# Mutations in a minibinder against a Cuscuta campestris protein

The target was the Retrotransposon Copia-like N-terminal domain-containing protein from Cuscuta campestris.

Target sequence: MAAPSDPLASLPSGVKLLLRSLHNLIPEKLTETNYPAWSLNVQTALSANLLLGWIDGHEAAPAPTISKNDKTVPNPEYTSWTIVDTQICACLLAVISPSVHKHARGFTTSAALWDALAARYNFVSTAHVY

Starting binder: SEEEDRKDMVETIKDQLEKSKKLIKAHPNSIELAESIVDLFKGLFESRDDEEDKEDVKDIIEELADFLIEEFGDDEEYLKIIKKALQ

The two are predicted to dock like this:
């Protein structure tokens, strides 16, 4: 009997493969010297699997709760969203170097993690200001 | 230093382990979720270049396997996933 709320049931079949194997698609892990190439490769892989919206903000978190029968209850869409987002966060950890991990802690969403890495390592954005 | 970098890596991956344990426990009927999470952590293992880093991630995967044994050790479908985690 199928689980009544399989949280992965609505994902495209390629998403599960990407979530395990992103590191095989990305030639080099993120370091202080390769953000532009690394970023392009990761975004290309996510885009090919319809996941780019999770890091660029277009797949925003739904409300954590909803009103149902005049009661505030947990939102099942938020639960499903969180499951995918948590897995994308783990995927990103697989493609960053050990020296980068200190900048990868304390973020609750993959978009926040992505933005933090961009802020720290996007040399074009940072260097252009100076 | 390399030692500090390994420590940061371990802490980051352990944070992810704790989130993953909560997801699995919240969805005990989804064998696919548990298997997907094991696959993610094995990917984290496979992606490490340094053998000491691989050993640290292997220890984290063993902690995941211990969690699955404690929560689901009587379930035949989960036993396959536990075996996969320990390979």
């Amino acid at each position: 009997m199928a689980a009544p709320s399989d949280p992965l049931a609505s994902l495209p079949s390629g998403v599960k493969l990407l979530l395990r194997s992103l590191h095989n698609l990305i030639p080099e892990k993120l370091t202080e010297t390769n953000y532009p190439a690394w970023s392009l490769n990761v975004q290309t892989a996510l885009s090919a699997n319809l996941l780019l919206g999770w890091i660029d903000g277009h797949e925003a978190a739904p409300a954590p709760t909803i009103s149902k029968n005049d009661k505030t209850v947990p939102n099942p869409e938020y639960t499903s969203w969180t499951i995918v987002d948590t897995q994308i966060c783990a995927c990103l950890l697989a493609v960053i170097s050990p020296s980068v991990h200190k900048h990868a802690r304390g973020f609750t969403t993959s978009a926040a993690l992505w933005d933090a890495l961009a802020a720290r390592y996007n040399f074009v954005s940072t260097a252009h200001v100076y | 230093s390399e030692e500090e970098d390994r420590k940061d890596m371990v802490e980051t991956i352990k944070d992810q382990l704790e989130k993953s344990k909560k997801l699995i426990k919240a969805h005990p009927n989804s064998i696919e979720l548990a298997e997907s999470i094991v696959d993610l952590f094995k990917g984290l293992f496979e992606s490490r270049d340094d053998e000491e880093d691989k050993e640290d991630v292997k220890d984290i995967i063993e902690e995941l396997a211990d969690f699955l044994i404690e929560e689901f050790g009587d379930d035949e479908e989960y036993l396959k996933i536990i075996k996969k985690a320990l390979q």

Nothing was measured experimentally; all structures and binding effects were computational predictions.

## The first helix and a loop outside the interface

The binder bearing Q16E was predicted to perform like the starting design, which remained the parent sequence. Glu16, in the first helix, still lay against target Ala90 and Leu93 but lost glutamine's hydrogen bond to the target Thr86 backbone, suggesting that this bond was dispensable.

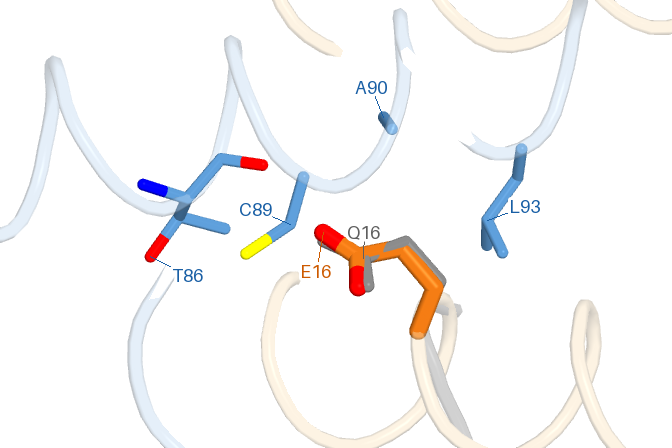
Q16E (old side chain gray, new orange) beside target Thr86, Ala90 and Leu93 (blue). The close-ups each come from a single predicted structure, whose polar contacts are dashed; the text goes by what most predictions agree on, which may be fewer bonds.

The mutation D75S was computed to be neutral for binding and was not kept. Neither residue at this loop position made lasting contact with the target.

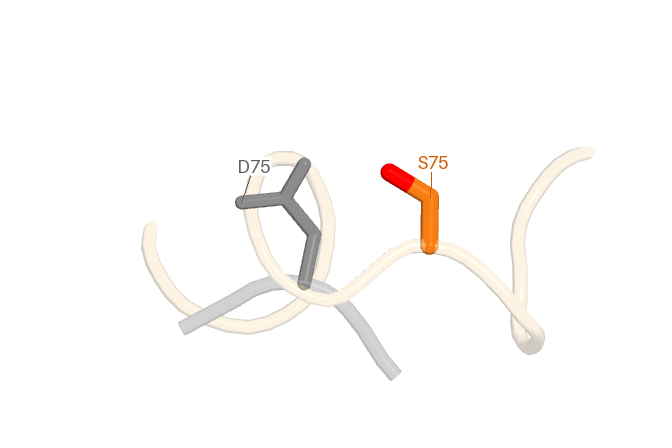
D75S, with no target residue near enough to draw.

With T12Q on the binder, predicted affinity fell sharply. Thr12 had nestled among target Leu93, His101 and Arg105, hydrogen bonding to the His101 backbone. The candidate could not be placed reliably on the target, possibly because glutamine was too long for this site.

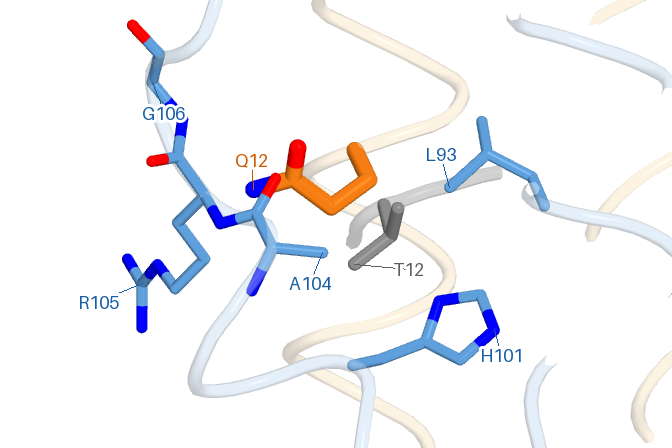
T12Q near target Leu93, His101 and Arg105.

## Contacts around target His101, Arg105 and His23

The binder bearing D15E, S36N and S47W underperformed the parent sequence in the predictions. Glu15 traded a salt bridge with target Arg105 for packing against it and a hydrogen bond to the target Gly106 backbone. In the second helix, Asn36 lost serine's hydrogen bond to target Gln87, while Trp47 stayed against target His23 and Ala94 but lost the bond to the Ala94 backbone. No single mutation could be blamed.

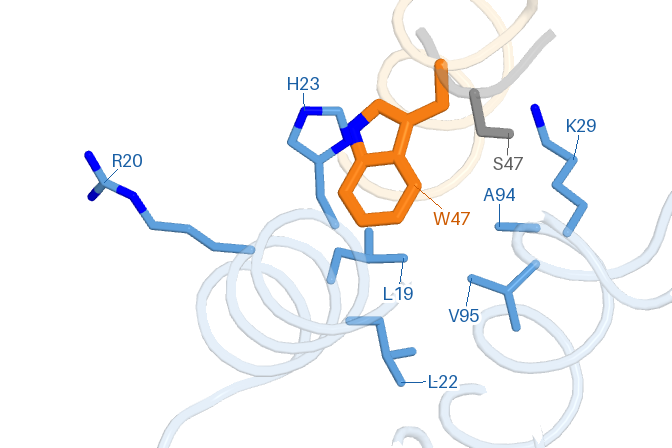
S47W near target His23, Lys29 and Ala94.

M9H was predicted to be strongly destabilizing for binding. Met9 had rested against target His101, and histidine yielded no reliable complex. A flexible, nonpolar side chain may have suited that ring better.

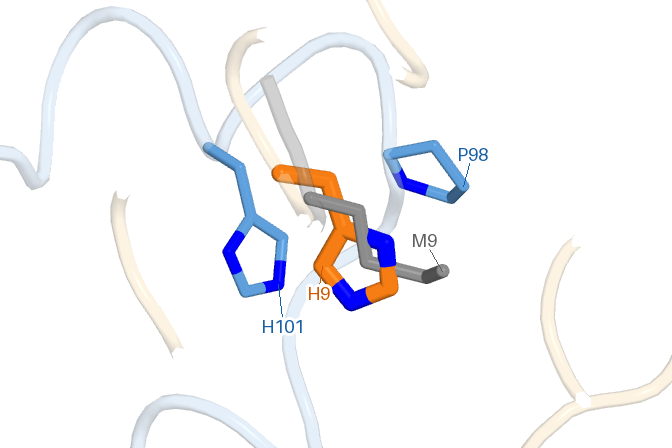
M9H beside target Pro98 and His101.

With T12S, predicted affinity increased, and this candidate became the parent sequence. Ser12 gave up threonine's packing against target Leu93 and Arg105 and hydrogen bonded to target His101 itself rather than its backbone. Removing the methyl group may have let the hydroxyl orient more favorably.

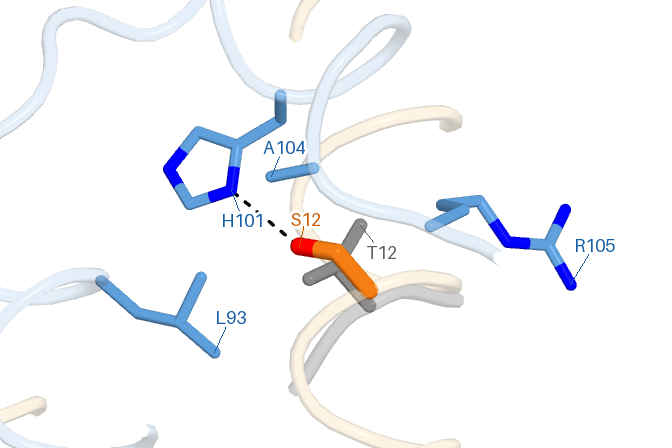
T12S near target Leu93, His101 and Arg105.

The binder bearing D15E alone was predicted to match the new parent sequence, which was retained. The longer acid again exchanged the salt bridge with target Arg105 for packing and a bond to the target Gly106 backbone. Binder Asp8 formed its own salt bridge with that arginine, perhaps compensating.

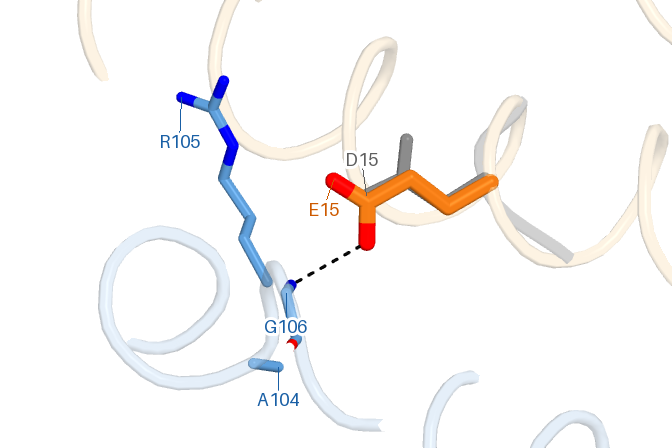
D15E beside target Arg105 and Gly106.

M9R was computed to destabilize binding severely. Where methionine had met target His101, arginine gave no dependable arrangement. Since arginine is also long and flexible, methionine's nonpolar character probably mattered.

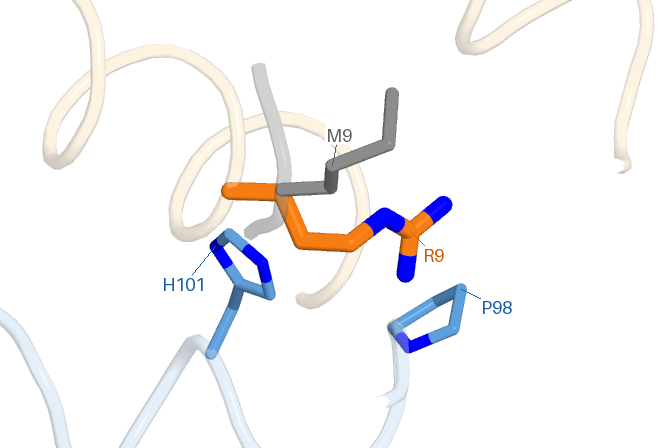
M9R beside target Pro98 and His101.

## The target surface from Thr82 to Arg105

With L23F, E46K and R48K, predicted affinity decreased. Phe23 kept leucine's contacts with target Ile83 and Thr86 and added Thr82. However, the charge reversal at binder position 46 removed a salt bridge with target Arg20, and Lys48 lost arginine's hydrogen bonds to the target backbone at Leu93 and Ala94. These losses may have outweighed the added packing.

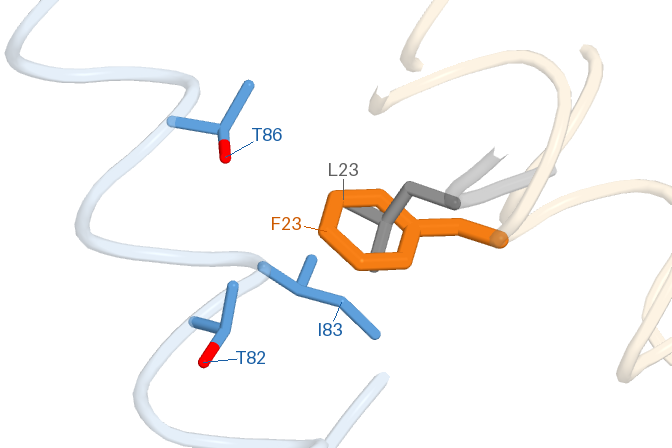
L23F beside target Thr82, Ile83 and Thr86.

The binder bearing Q16H was predicted to fall far short of the parent sequence. Gln16 had touched only target Leu93 in that model, whereas His16 also reached target Thr86, Cys89 and Ala90. The contacts did not explain the decline, though a rigid ring may have fitted poorly.

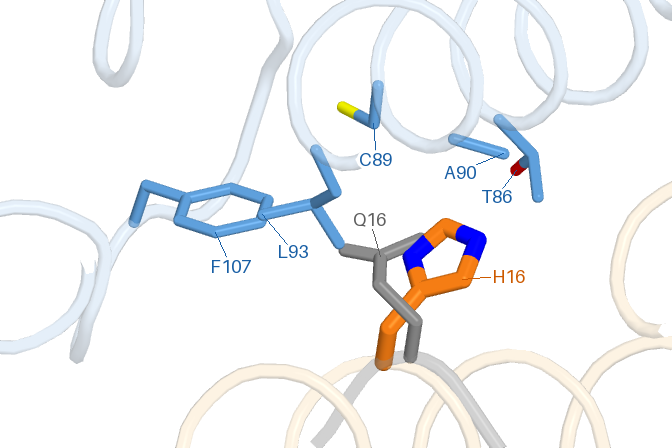
Q16H among target Thr86, Cys89, Ala90 and Leu93.

E11V was neutral for predicted binding and was set aside. Valine leaned against target Arg105 as glutamate had, suggesting that this position needed no charge, even though binder Asp15 also lost its salbridge partner, the same arginine.

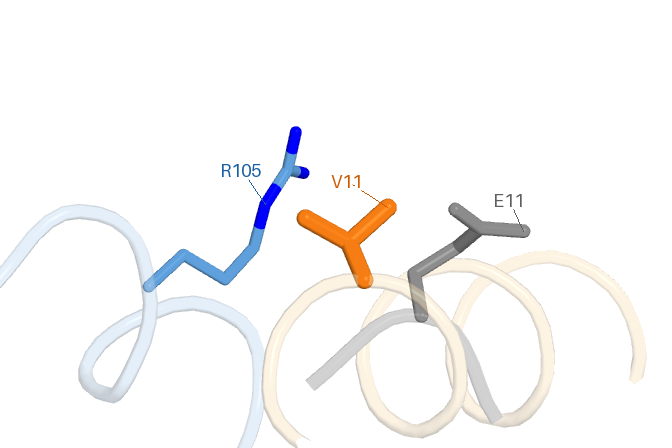
E11V beside target Arg105.

## The second helix at target Leu19

With L40V, predicted affinity rose, and the mutation joined T12S in the parent sequence. Val40 remained against target Leu19 and Ala90 but no longer reached Gln87. Binder Lys42 gained contact with target Arg20, and binder Arg48 bonded to target His101. The shorter side chain may have let the helix settle more comfortably.

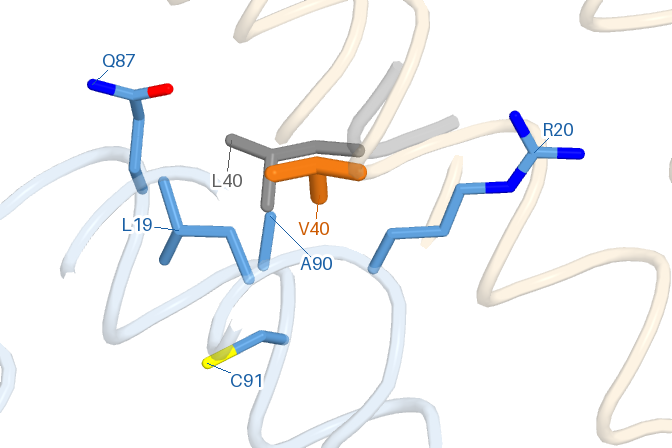
L40V near target Leu19, Gln87 and Ala90.

The binder bearing H27N, S36L and E76P was predicted to outperform the parent sequence, and all three mutations were carried forward. Leu36 replaced serine's hydrogen bond to target Gln87 with packing against target Leu8, Leu19 and Arg20, plausibly burying nonpolar surface. In a binder loop, Asn27 kept contact with target Pro7 but not Thr79, while Pro76, in the fourth helix, lay outside the interface. This candidate did not separate their contributions.

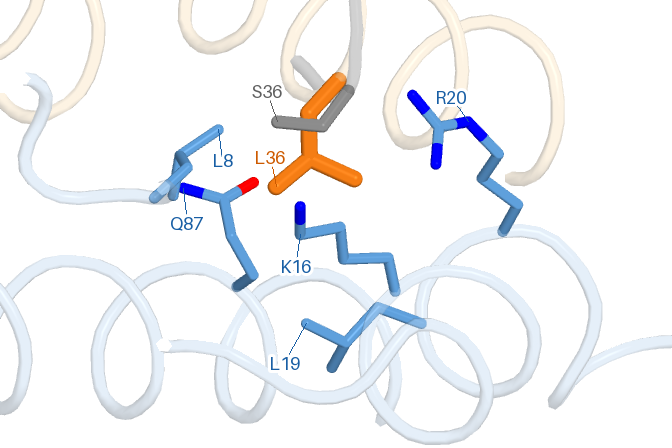
S36L near target Leu8, Leu19, Arg20 and Gln87.

## Contacts around target Ala90, Leu93 and Ala94

With Q16N, predicted affinity was about equal to that of the parent sequence, which stayed unchanged. The shorter amide preserved the hydrogen bond to the target Thr86 backbone and contact with Ala90. It withdrew from target Cys89 and Leu93 at little apparent cost.

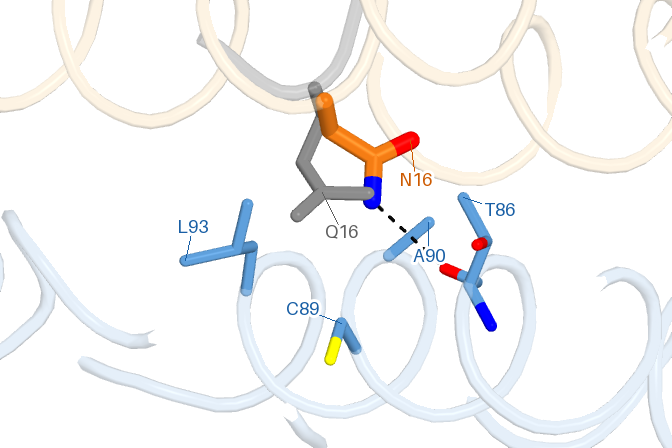
Q16N near target Thr86, Cys89, Ala90 and Leu93.

The combination of Q16A, V40L and R48M was computed to destabilize binding. Ala16 lost the bond to target Thr86 and only grazed Ala90 and Leu93. Leu40 shifted from target Leu19 to Gln87 and Ala90, and Met48 could not supply arginine's hydrogen bonds to the target backbone. Undoing L40V probably contributed, but was not isolated here.

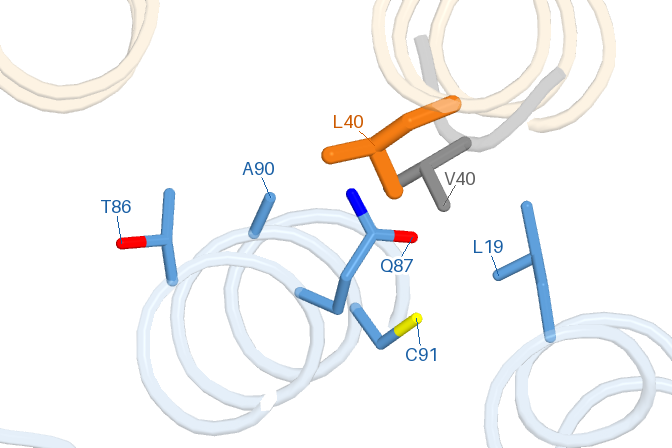
V40L near target Leu19, Gln87 and Ala90.

The binder bearing D15E, E46T and R48L was predicted to perform like the parent sequence and was not adopted. Glu15 again reached the target Gly106 backbone, and Thr46 preserved glutamate's hydrogen bond to target His23. Leu48 lost the bonds to target Leu93 and Ala94 and merely brushed Lys29, so the loop arginine appeared replaceable in this combination.

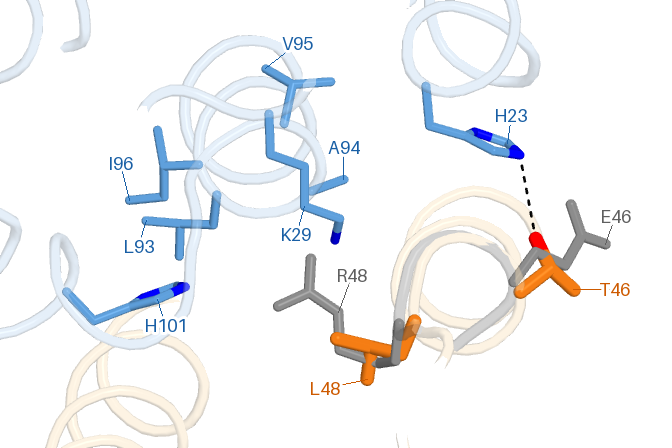
R48L and E46T near target His23, Lys29, Leu93 and Ala94.

L44Q was modelled as neutral for binding, and leucine was retained. Gln44 maintained the second helix's contact with target Leu93 and Ala94 and added a hydrogen bond to the Ala90 backbone. The cost of burying a polar amide, or the contacts lost by binder Arg48 and Asp49, may have offset that bond.

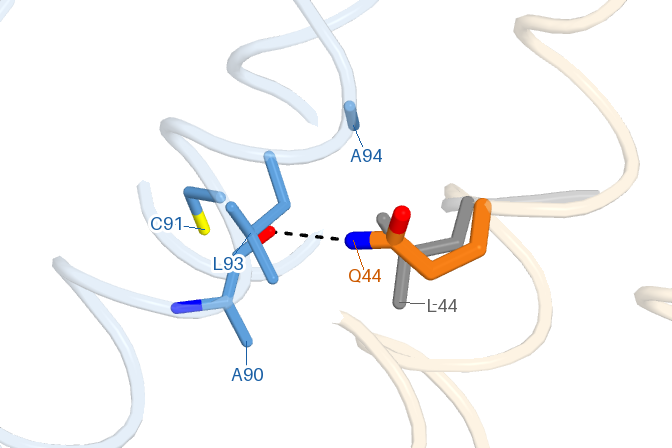
L44Q beside target Ala90, Leu93 and Ala94.

## The sites at target Leu8 and His101

With L36S, predicted affinity decreased relative to the parent sequence. Serine recovered its hydrogen bond to target Gln87 but surrendered the packing against target Leu8, Leu19 and Arg20. This single reversal supported a role for Leu36 in the earlier gain from three mutations.

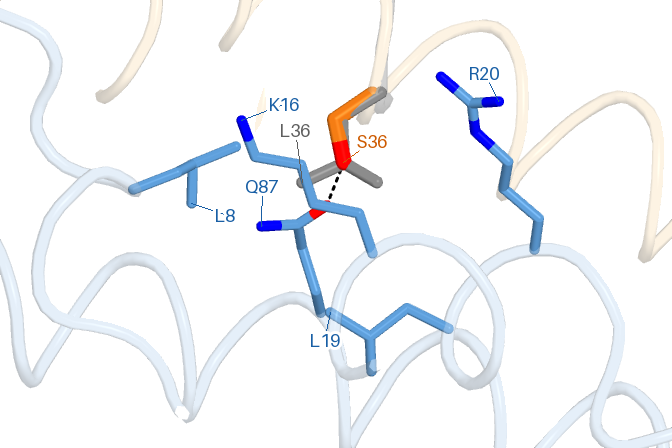
L36S near target Leu8, Leu19, Arg20 and Gln87.

The binder bearing S12T was predicted to perform like the parent sequence, so serine stayed. Thr12 lay against target Leu93, His101 and Ala104 without serine's hydrogen bond to His101. Serine's earlier advantage therefore seemed to depend on the surrounding sequence.

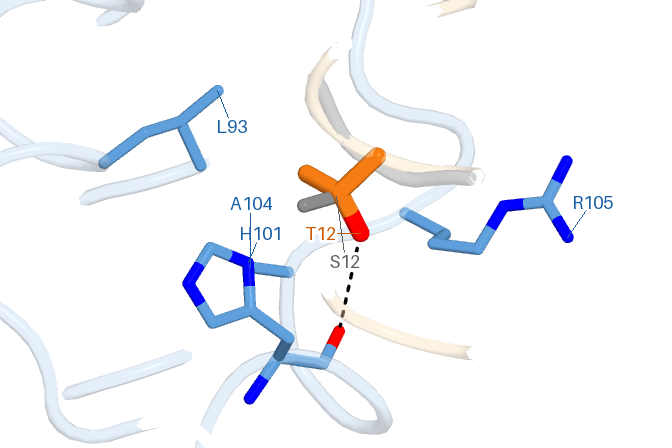
S12T near target Leu93, His101 and Ala104.

## The whole interface

The best design carried T12S, H27N, S36L, L40V and E76P. It was predicted to bind far better than the starting design, and its interface was modelled with confidence.

Final binder: SEEEDRKDMVESIKDQLEKSKKLIKANPNSIELAELIVDVFKGLFESRDDEEDKEDVKDIIEELADFLIEEFGDDPEYLKIIKKALQ

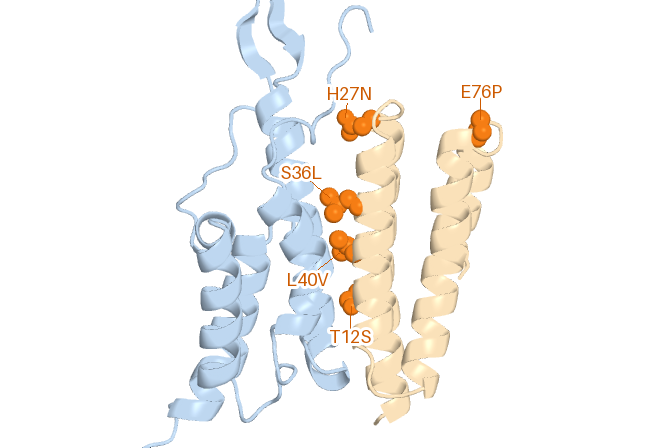
The final complex, with the target pale blue, the binder pale orange and the mutated side chains as orange spheres.

The predictions favored two binder helices with closely fitted side chains. On the first, they favored nonpolar Met9 against target His101, a small hydroxyl residue at position 12, and glutamine at 16 beside target Ala90, where asparagine and glutamate were tolerated. On the second, they favored Leu36 over serine against target Leu8 and Leu19, and compact Val40 over leucine. Binder Asp15, Glu32, Asp39 and Asp49 paired with target Arg105, Lys16, Arg20 and Lys29, respectively, although no individual salt bridge was shown to be essential.

The mutations most clearly disfavored were histidine or arginine at binder position 9, glutamine at 12 and histidine at 16. Positions 11, 15, 44 and 75 accepted the single mutations tried. Overall, the predictions appeared to reward suitable size and polarity at each site more than additional contacts.